The target is a plasmid mobilization protein from Advenella.

Target sequence: MKEAHFRIRDLTNDEYASLKNLAIQLTGKPSIAALAKQLILEKLGKNDHKLSKEKAENQGQRIEVRLQSPDLKELKERARQSNMTANRYLAMLFQAHTQKAPVLSTKEIEALYQSNAQLLRIGRNLNQIAKALNSGSQTAISTHLLNNIKDELDTHTEQVADVIRANWERMP

Starting minibinder sequence: SRRFSRRMRRLLRRMERLRRRFNDFFDSARDGSSSSGSSISDSSLEELDDLLDELDAYLESFDDVFDEIFA

A model of the two together, with the target as the first chain:
């Protein structure tokens, strides 16, 4: 399988954020690369989207679950805090419980969502650097900007390492 | 699952490589900023391009982790 790499330069921070939001809407994830891939494949005449087809084929049967009122309220609140529907949150809990090694806890998923926000900020800072390079104005690259990128990378690395460690410690 | 653990370890290695290369670039940029003119050298521009490429590749790998979580 062959890869193609590309970089989109000279996006404003608003344009970058809008593309991330559009990527979520159209592909289910905040990846501009995934959005671009989907749009390119559509133009090449591939109307059968593999991701959507795989999701439809992988949807399980539905069941109705009755919960007492205090339990339902707590389920909805925890799902809301994790930016999930109650159904999605419940399915995640069941998958974690029935597997030999649980995939991720809700706190670990929340940490990954926070890490994604850090990646967006890193992307915005790097986009500013790329814009300065394209214009030939390297003096716009400041120590403050570089320090912000360094701090965000360090924090992101620590968060992901913590998720790996916690997952490893739960393995039987 | 062991497949998820392998994806996370690969992701961590890619992050650590990106962080090391950025720190090296950061140190070079700080040392160069005390020179005349504060221009970024051609080798620093190439390193920054490589860093941007590596960040894009990392973002794709990170998004693959989200796909696995929500599959």
């Amino acid at each position: 399988m062959k890869e193609a790499h590309f970089r989109i330069r000279d996006l404003t921070n608003d344009e970058y954020a809008s593309l991330k939001n559009l990527a979520i809407q159209l592909t289910g994830k905040p990846s501009i690369a995934a959005l671009a891939k989907q749009l390119i494949l559509e133009k090449l005449g591939k109307n059968d989207h593999k991701l959507s087809k795989e999701k439809a084929e992988n949807q399980g049967q539905r069941i109705e679950v009755r919960l007492q009122s205090p339990d339902l309220k707590e389920l909805k609140e925890r799902a809301r805090q994790s930016n999930m529907t109650a159904n999605r949150y419940l399915a995640m809990l069941f998958q974690a419980h029935t597997q030999k090694a649980p995939v991720l806890s809700t706190k670990e998923i929340e940490a990954l969502y926070q890490s994604n926000a850090q990646l967006l900020r890193i992307g915005r800072n790097l986009n500013q650097i790329a814009k300065a390079l394209n214009s030939g104005s390297q003096t716009a690259i400041s120590t403050h900007l570089l320090n912000n990128i360094k701090d965000e990378l360090d924090t992101h690395t620590e968060q992901v390492a913590d998720v790996i460690r916690a997952n490893w410690e739960r393995m039987p | 699952s062991r497949r998820f653990s392998r994806r996370m370890r690969r992701l961590l290695r890619r992050m650590e490589r990106l962080r090391r290369r950025f720190n090296d670039f950061f140190d070079s940029a700080r040392d160069g900023s005390s020179s005349s003119g504060s221009s970024i050298s051609d080798s620093s521009l190439e390193e920054l391009d490589d860093l941007l490429d590596e960040l894009d590749a990392y973002l794709e790998s990170f998004d693959d982790v989200f796909d696995e979580i929500f599959a």

All structures and outcomes here are computed predictions, not experimental measurements.

Is R19→M, in the binder's first helix, bad news for binding?

Result: Yes, predicted binding is weaker. The binder's R19 lies against target D154 and T157, forming a salt bridge with D154. Methionine cannot pair with that negative charge, and the variant has no reliable modelled placement. The starting design stays.

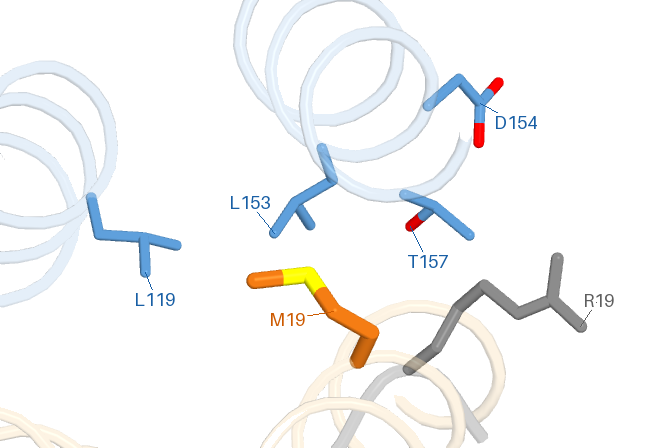
R19→M near target D154 and T157, with the old side chain gray, the new one orange and target residues blue. In every panel, a dashed line is a polar contact in that particular model; some don't hold up in repeat predictions, and the text doesn't count them.

What does R19→T do to binding?

Result: It impairs predicted binding. Threonine is polar but short and uncharged, and again the complex is too uncertain to show new contacts. Polarity alone seems a poor substitute for arginine's salt bridge to target D154.

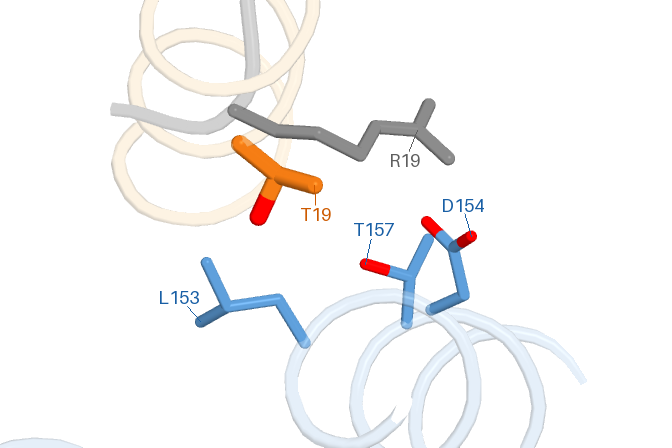
R19→T near target L153, D154 and T157.

Could L18→F + R30→E, both in the first helix, give the binder a tighter hold?

Result: Yes, a tighter hold is predicted. F18 keeps leucine's contact with target L153, while E30 grazes target T143 and L146 from a position that had no lasting partner. Binder L12 also gains target T157 and V160, though binder I40 loses target I141. Neither change can be credited alone, and both carry forward.

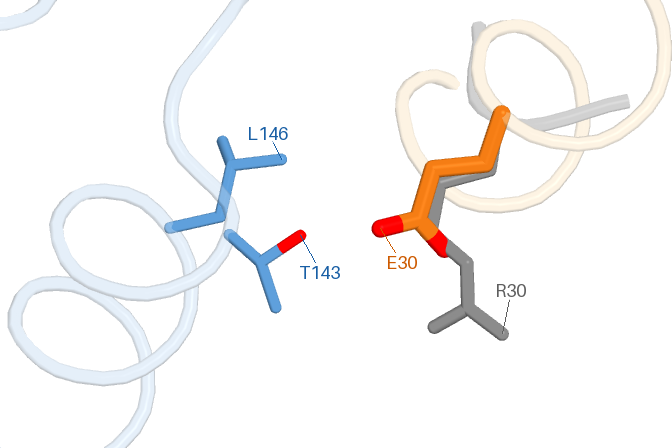
R30→E near target T143 and L146, with the old binder overlaid on the new pose.

Does R19→L leave binding unchanged?

Result: No, predicted binding falls sharply. In the best design so far, R19 touches target L153 and pairs with D154; with leucine, the binder cannot be placed with confidence. All three uncharged replacements fare worse, suggesting that arginine's charge and reach matter.

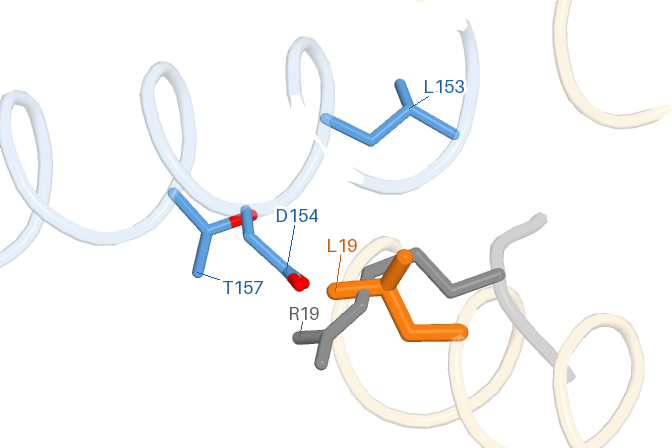
R19→L near target L153, D154 and T157.

Is L59→A, in the binder's second helix, bad news for binding?

Result: No, it is good news for predicted binding. Leucine rests against target L119 and L120, whereas alanine only brushes L119. Elsewhere, binder L48 gains target L126, binder F62 gains target S115, and binder D63 forms a salt bridge with target K20, although binder F70 loses contacts. A smaller side chain may let the helix settle better. A59 is kept.

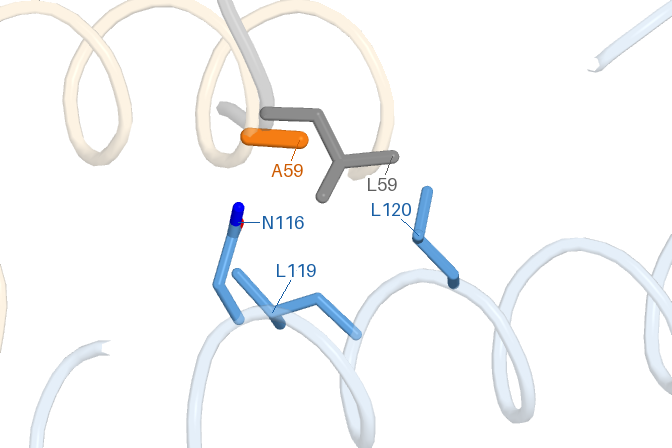
L59→A near target N116, L119 and L120.

What does L55→H, one turn earlier in that helix, do to binding?

Result: It enhances predicted binding. Leucine touches target I122; histidine instead sits against target L119 and G123 and hydrogen-bonds to the L119 backbone, and the binder shifts. Glycine leaves nearby backbone accessible, which plausibly suits a flat, polar ring. H55 joins the best design so far.

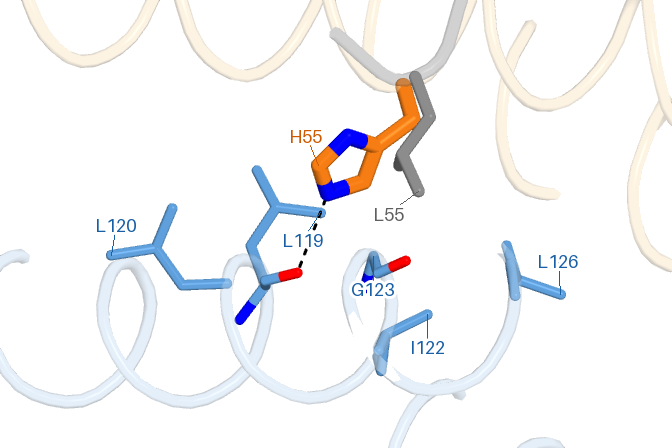
L55→H near target L119, I122 and G123.

Could S39→V, in the binder's connecting loop, tighten its hold?

Result: No, the predicted hold stays similar. Serine skims target T139, and valine finds no stable partner. New contacts elsewhere, including a salt bridge from binder D67 to target K29, bring no clear benefit, so S39 stays.

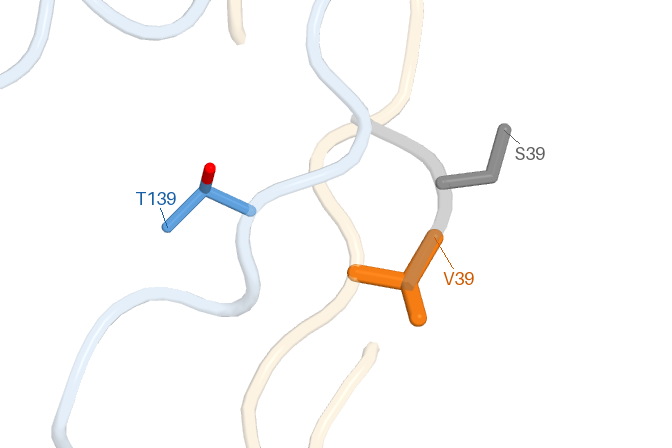
S39→V near target T139.

Does H55→I leave binding unchanged?

Result: No, predicted binding drops steeply. Isoleucine touches target I122, as leucine did, giving up histidine's contacts with target L119 and G123 as the binder shifts. Its side chain cannot hydrogen-bond, supporting the inference that this site favors histidine's backbone bond over plain hydrophobic packing.

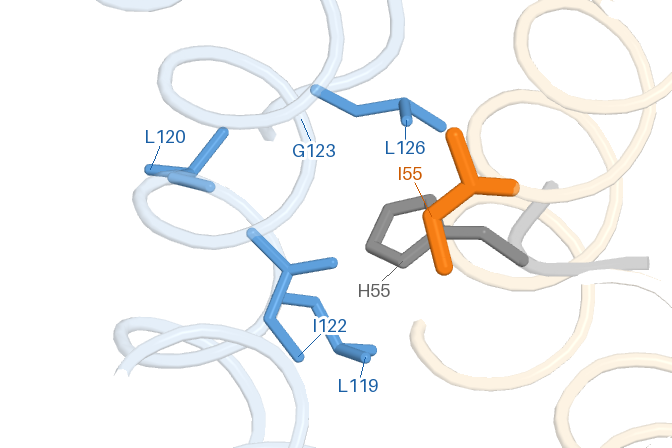
H55→I near target L119, I122 and G123.

Would S36→G, in the binder's loop, be bad news for binding?

Result: No, the prediction is neither good nor bad. Neither residue makes lasting contact with the target, and glycine's extra flexibility appears to matter little. S36 stays.

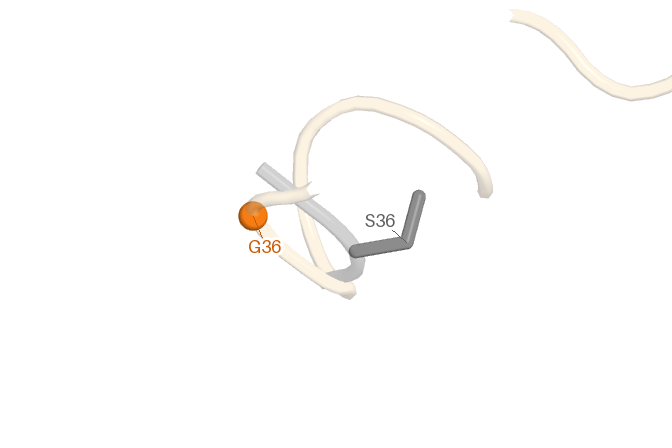
S36→G, with the old binder overlaid on the new pose and no target residue close enough to draw.

How does L45→N, early in the binder's second helix, affect binding?

Result: It leaves predicted binding about the same. Leucine sits against target L133, which the polar asparagine hardly reaches, and binder M8 loses target N167. These contacts seem dispensable, but the change is not kept.

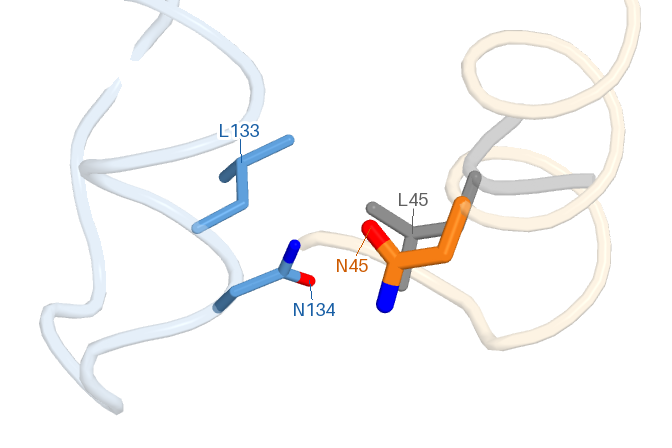
L45→N near target L133 and N134.

Could S5→Q + G37→S, in the first helix and the loop, give the binder a tighter hold?

Result: No, the modelled hold is similar. Where S5 only grazes target M171, the longer glutamine rests against it and hydrogen-bonds to target N167 and W168. S37 brushes target A140 and I141, where glycine had no steady contact. Binder M8 loses target N167, and neither change carries forward.

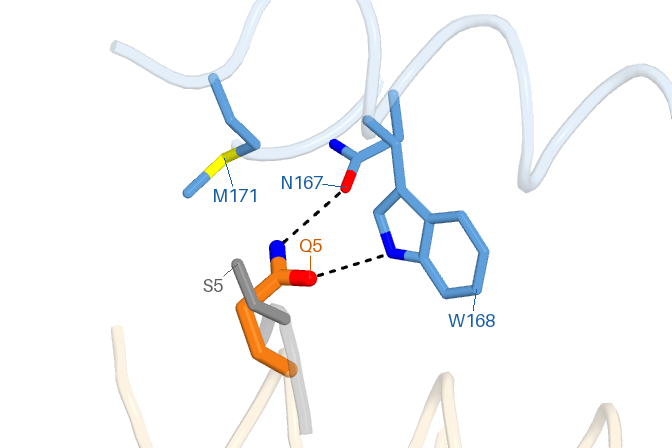
S5→Q near target N167, W168 and M171.

Does F25→W + L52→I, one change in each binder helix, leave binding unchanged?

Result: No, predicted binding is much weaker. Position 25 keeps target L146 but loses I141, and position 52 keeps target L126 but loses N127. The binder shifts, and its F18 leaves target L119 and I122. Either tryptophan's bulk or isoleucine's branching near the backbone could disturb the fit; this variant cannot separate them.

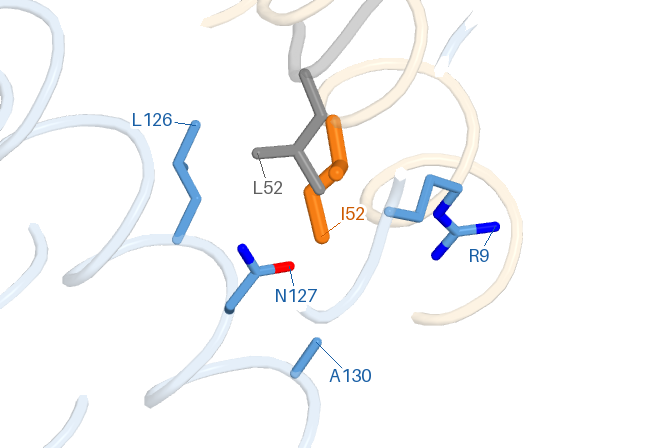
L52→I near target L126, N127 and A130.

Is A57→E, in the binder's second helix, bad news for binding?

Result: No, it is predicted to be about neutral. Alanine has no regular partner, while glutamate forms a salt bridge with target R7, as binder D53 now does too. Such pairs may barely repay the cost of displacing water from their charges. A57 stays.

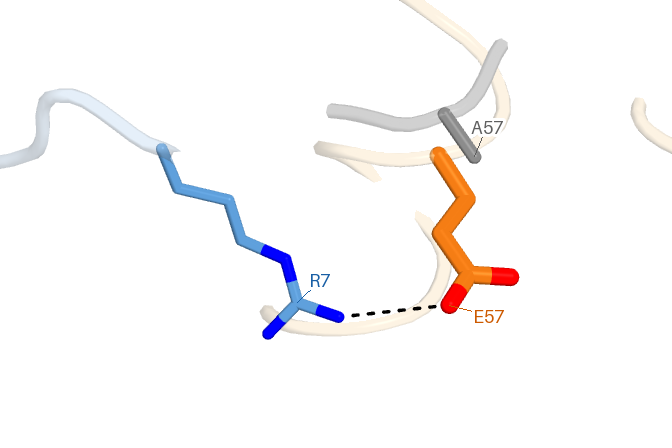
A57→E near target R7.

What does F66→Y, late in the binder's second helix, do to binding?

Result: It greatly impairs predicted binding. Phenylalanine nestles against target L112, Y113 and N116. Tyrosine hydrogen-bonds to the backbone of L112 and Y113 but keeps close packing only with L112, and binder I69 loses target I109. Accommodating the hydroxyl probably costs more in fit than its bonds return.

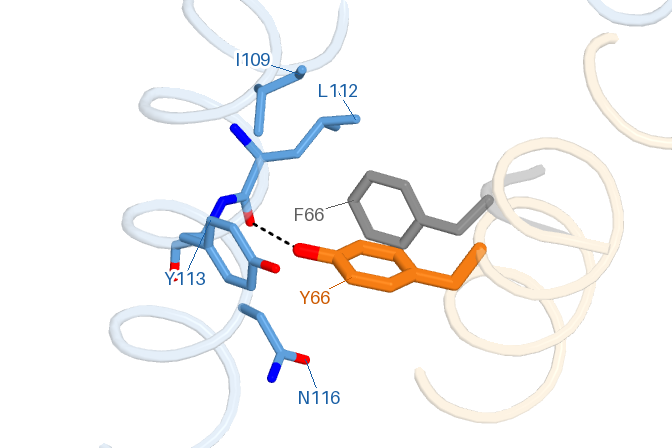
F66→Y near target I109, L112, Y113 and N116.

Could M8→I + L48→P, in the first and second helices, tighten the binder's hold?

Result: No, a far looser hold is predicted. Position 8 keeps target I164 and trades N167 for W168. L48 lies against target L126, I129 and A130, whereas proline meets A130 and L133. Proline tends to disrupt helices, making it the likelier cause, though neither change is tested alone.

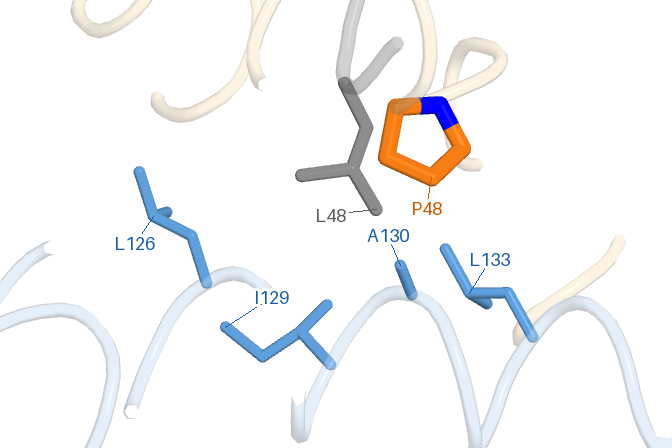
L48→P near target L126, I129, A130 and L133.

Does S5→Q on its own leave binding unchanged?

Result: Yes, predicted binding is essentially unchanged. Glutamine again improves on serine's faint contact with target M171 and hydrogen-bonds to target N167 and W168, while binder M8 loses N167. The new bonds may simply replace bonds to water. S5 stays.

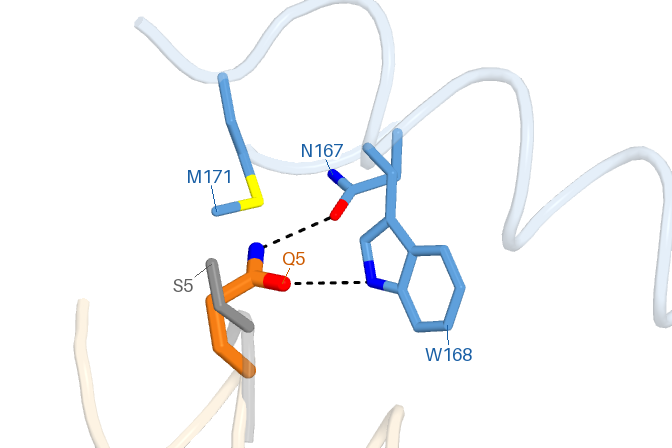
S5→Q alone, near target N167, W168 and M171.

Is F18→Y + I40→W, in the binder's first helix and loop, bad news for binding?

Result: Yes, predicted binding weakens. F18 contacts target L119, I122, L126 and L153, of which tyrosine keeps only L153. W40 retains isoleucine's contacts with target L133 and I141 and adds Q138, while binder F4 loses target V103 and L104. A hydroxyl may suit the hydrophobic patch around position 18 poorly, but tryptophan could also contribute. Neither change is kept.

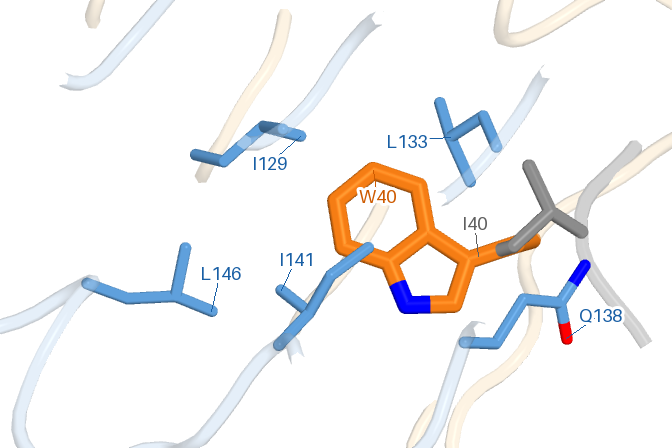
I40→W near target L133, Q138 and I141, with the old binder overlaid on the new pose.

The best design overall carries L18→F + R30→E + L55→H + L59→A. It is predicted to bind far better than the start, with a confidently modelled interface.

Final sequence: SRRFSRRMRRLLRRMERFRRRFNDFFDSAEDGSSSSGSSISDSSLEELDDLLDEHDAYAESFDDVFDEIFA

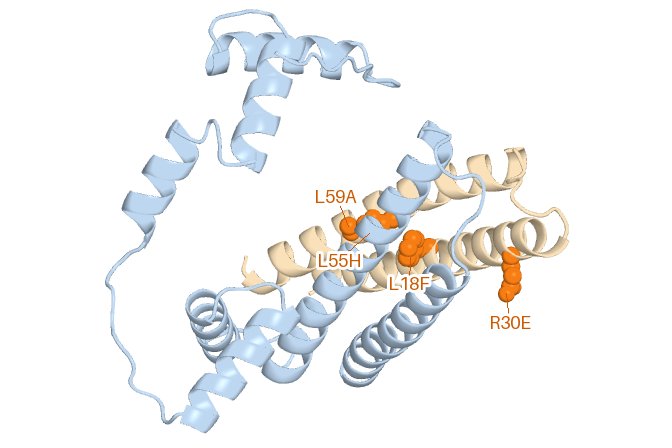
The final complex, with the target pale blue, the binder pale orange and side chains that differ from the start as orange spheres.

The predictions favor two binder helices presenting a long hydrophobic face. On the first, F4, M8, L12 and M15 cover target V103, L104, V160 and I164, while F18, F22, F25 and F26 cover the surface around target L126, L146 and L153. On the second, L48 and L52 meet target L126, and Y58, F62, F66, I69 and F70 extend along target H156, L119, L112 and I109.

Within that face, the predictions favor histidine at binder position 55 to bond with the target backbone, a small residue at 59 and phenylalanine at 66. They also favor arginine at 19, although its salt bridge is not evident in the final complex, where it rests on target T157.

They argue against uncharged replacements at 19, aliphatic residues at 55 and tyrosine at 66. Proline at 48, tyrosine at 18 and F25→W + L52→I also look unfavorable, though only paired changes support this. Small loop changes and extra peripheral hydrogen bonds or salt bridges bring no clear predicted gain.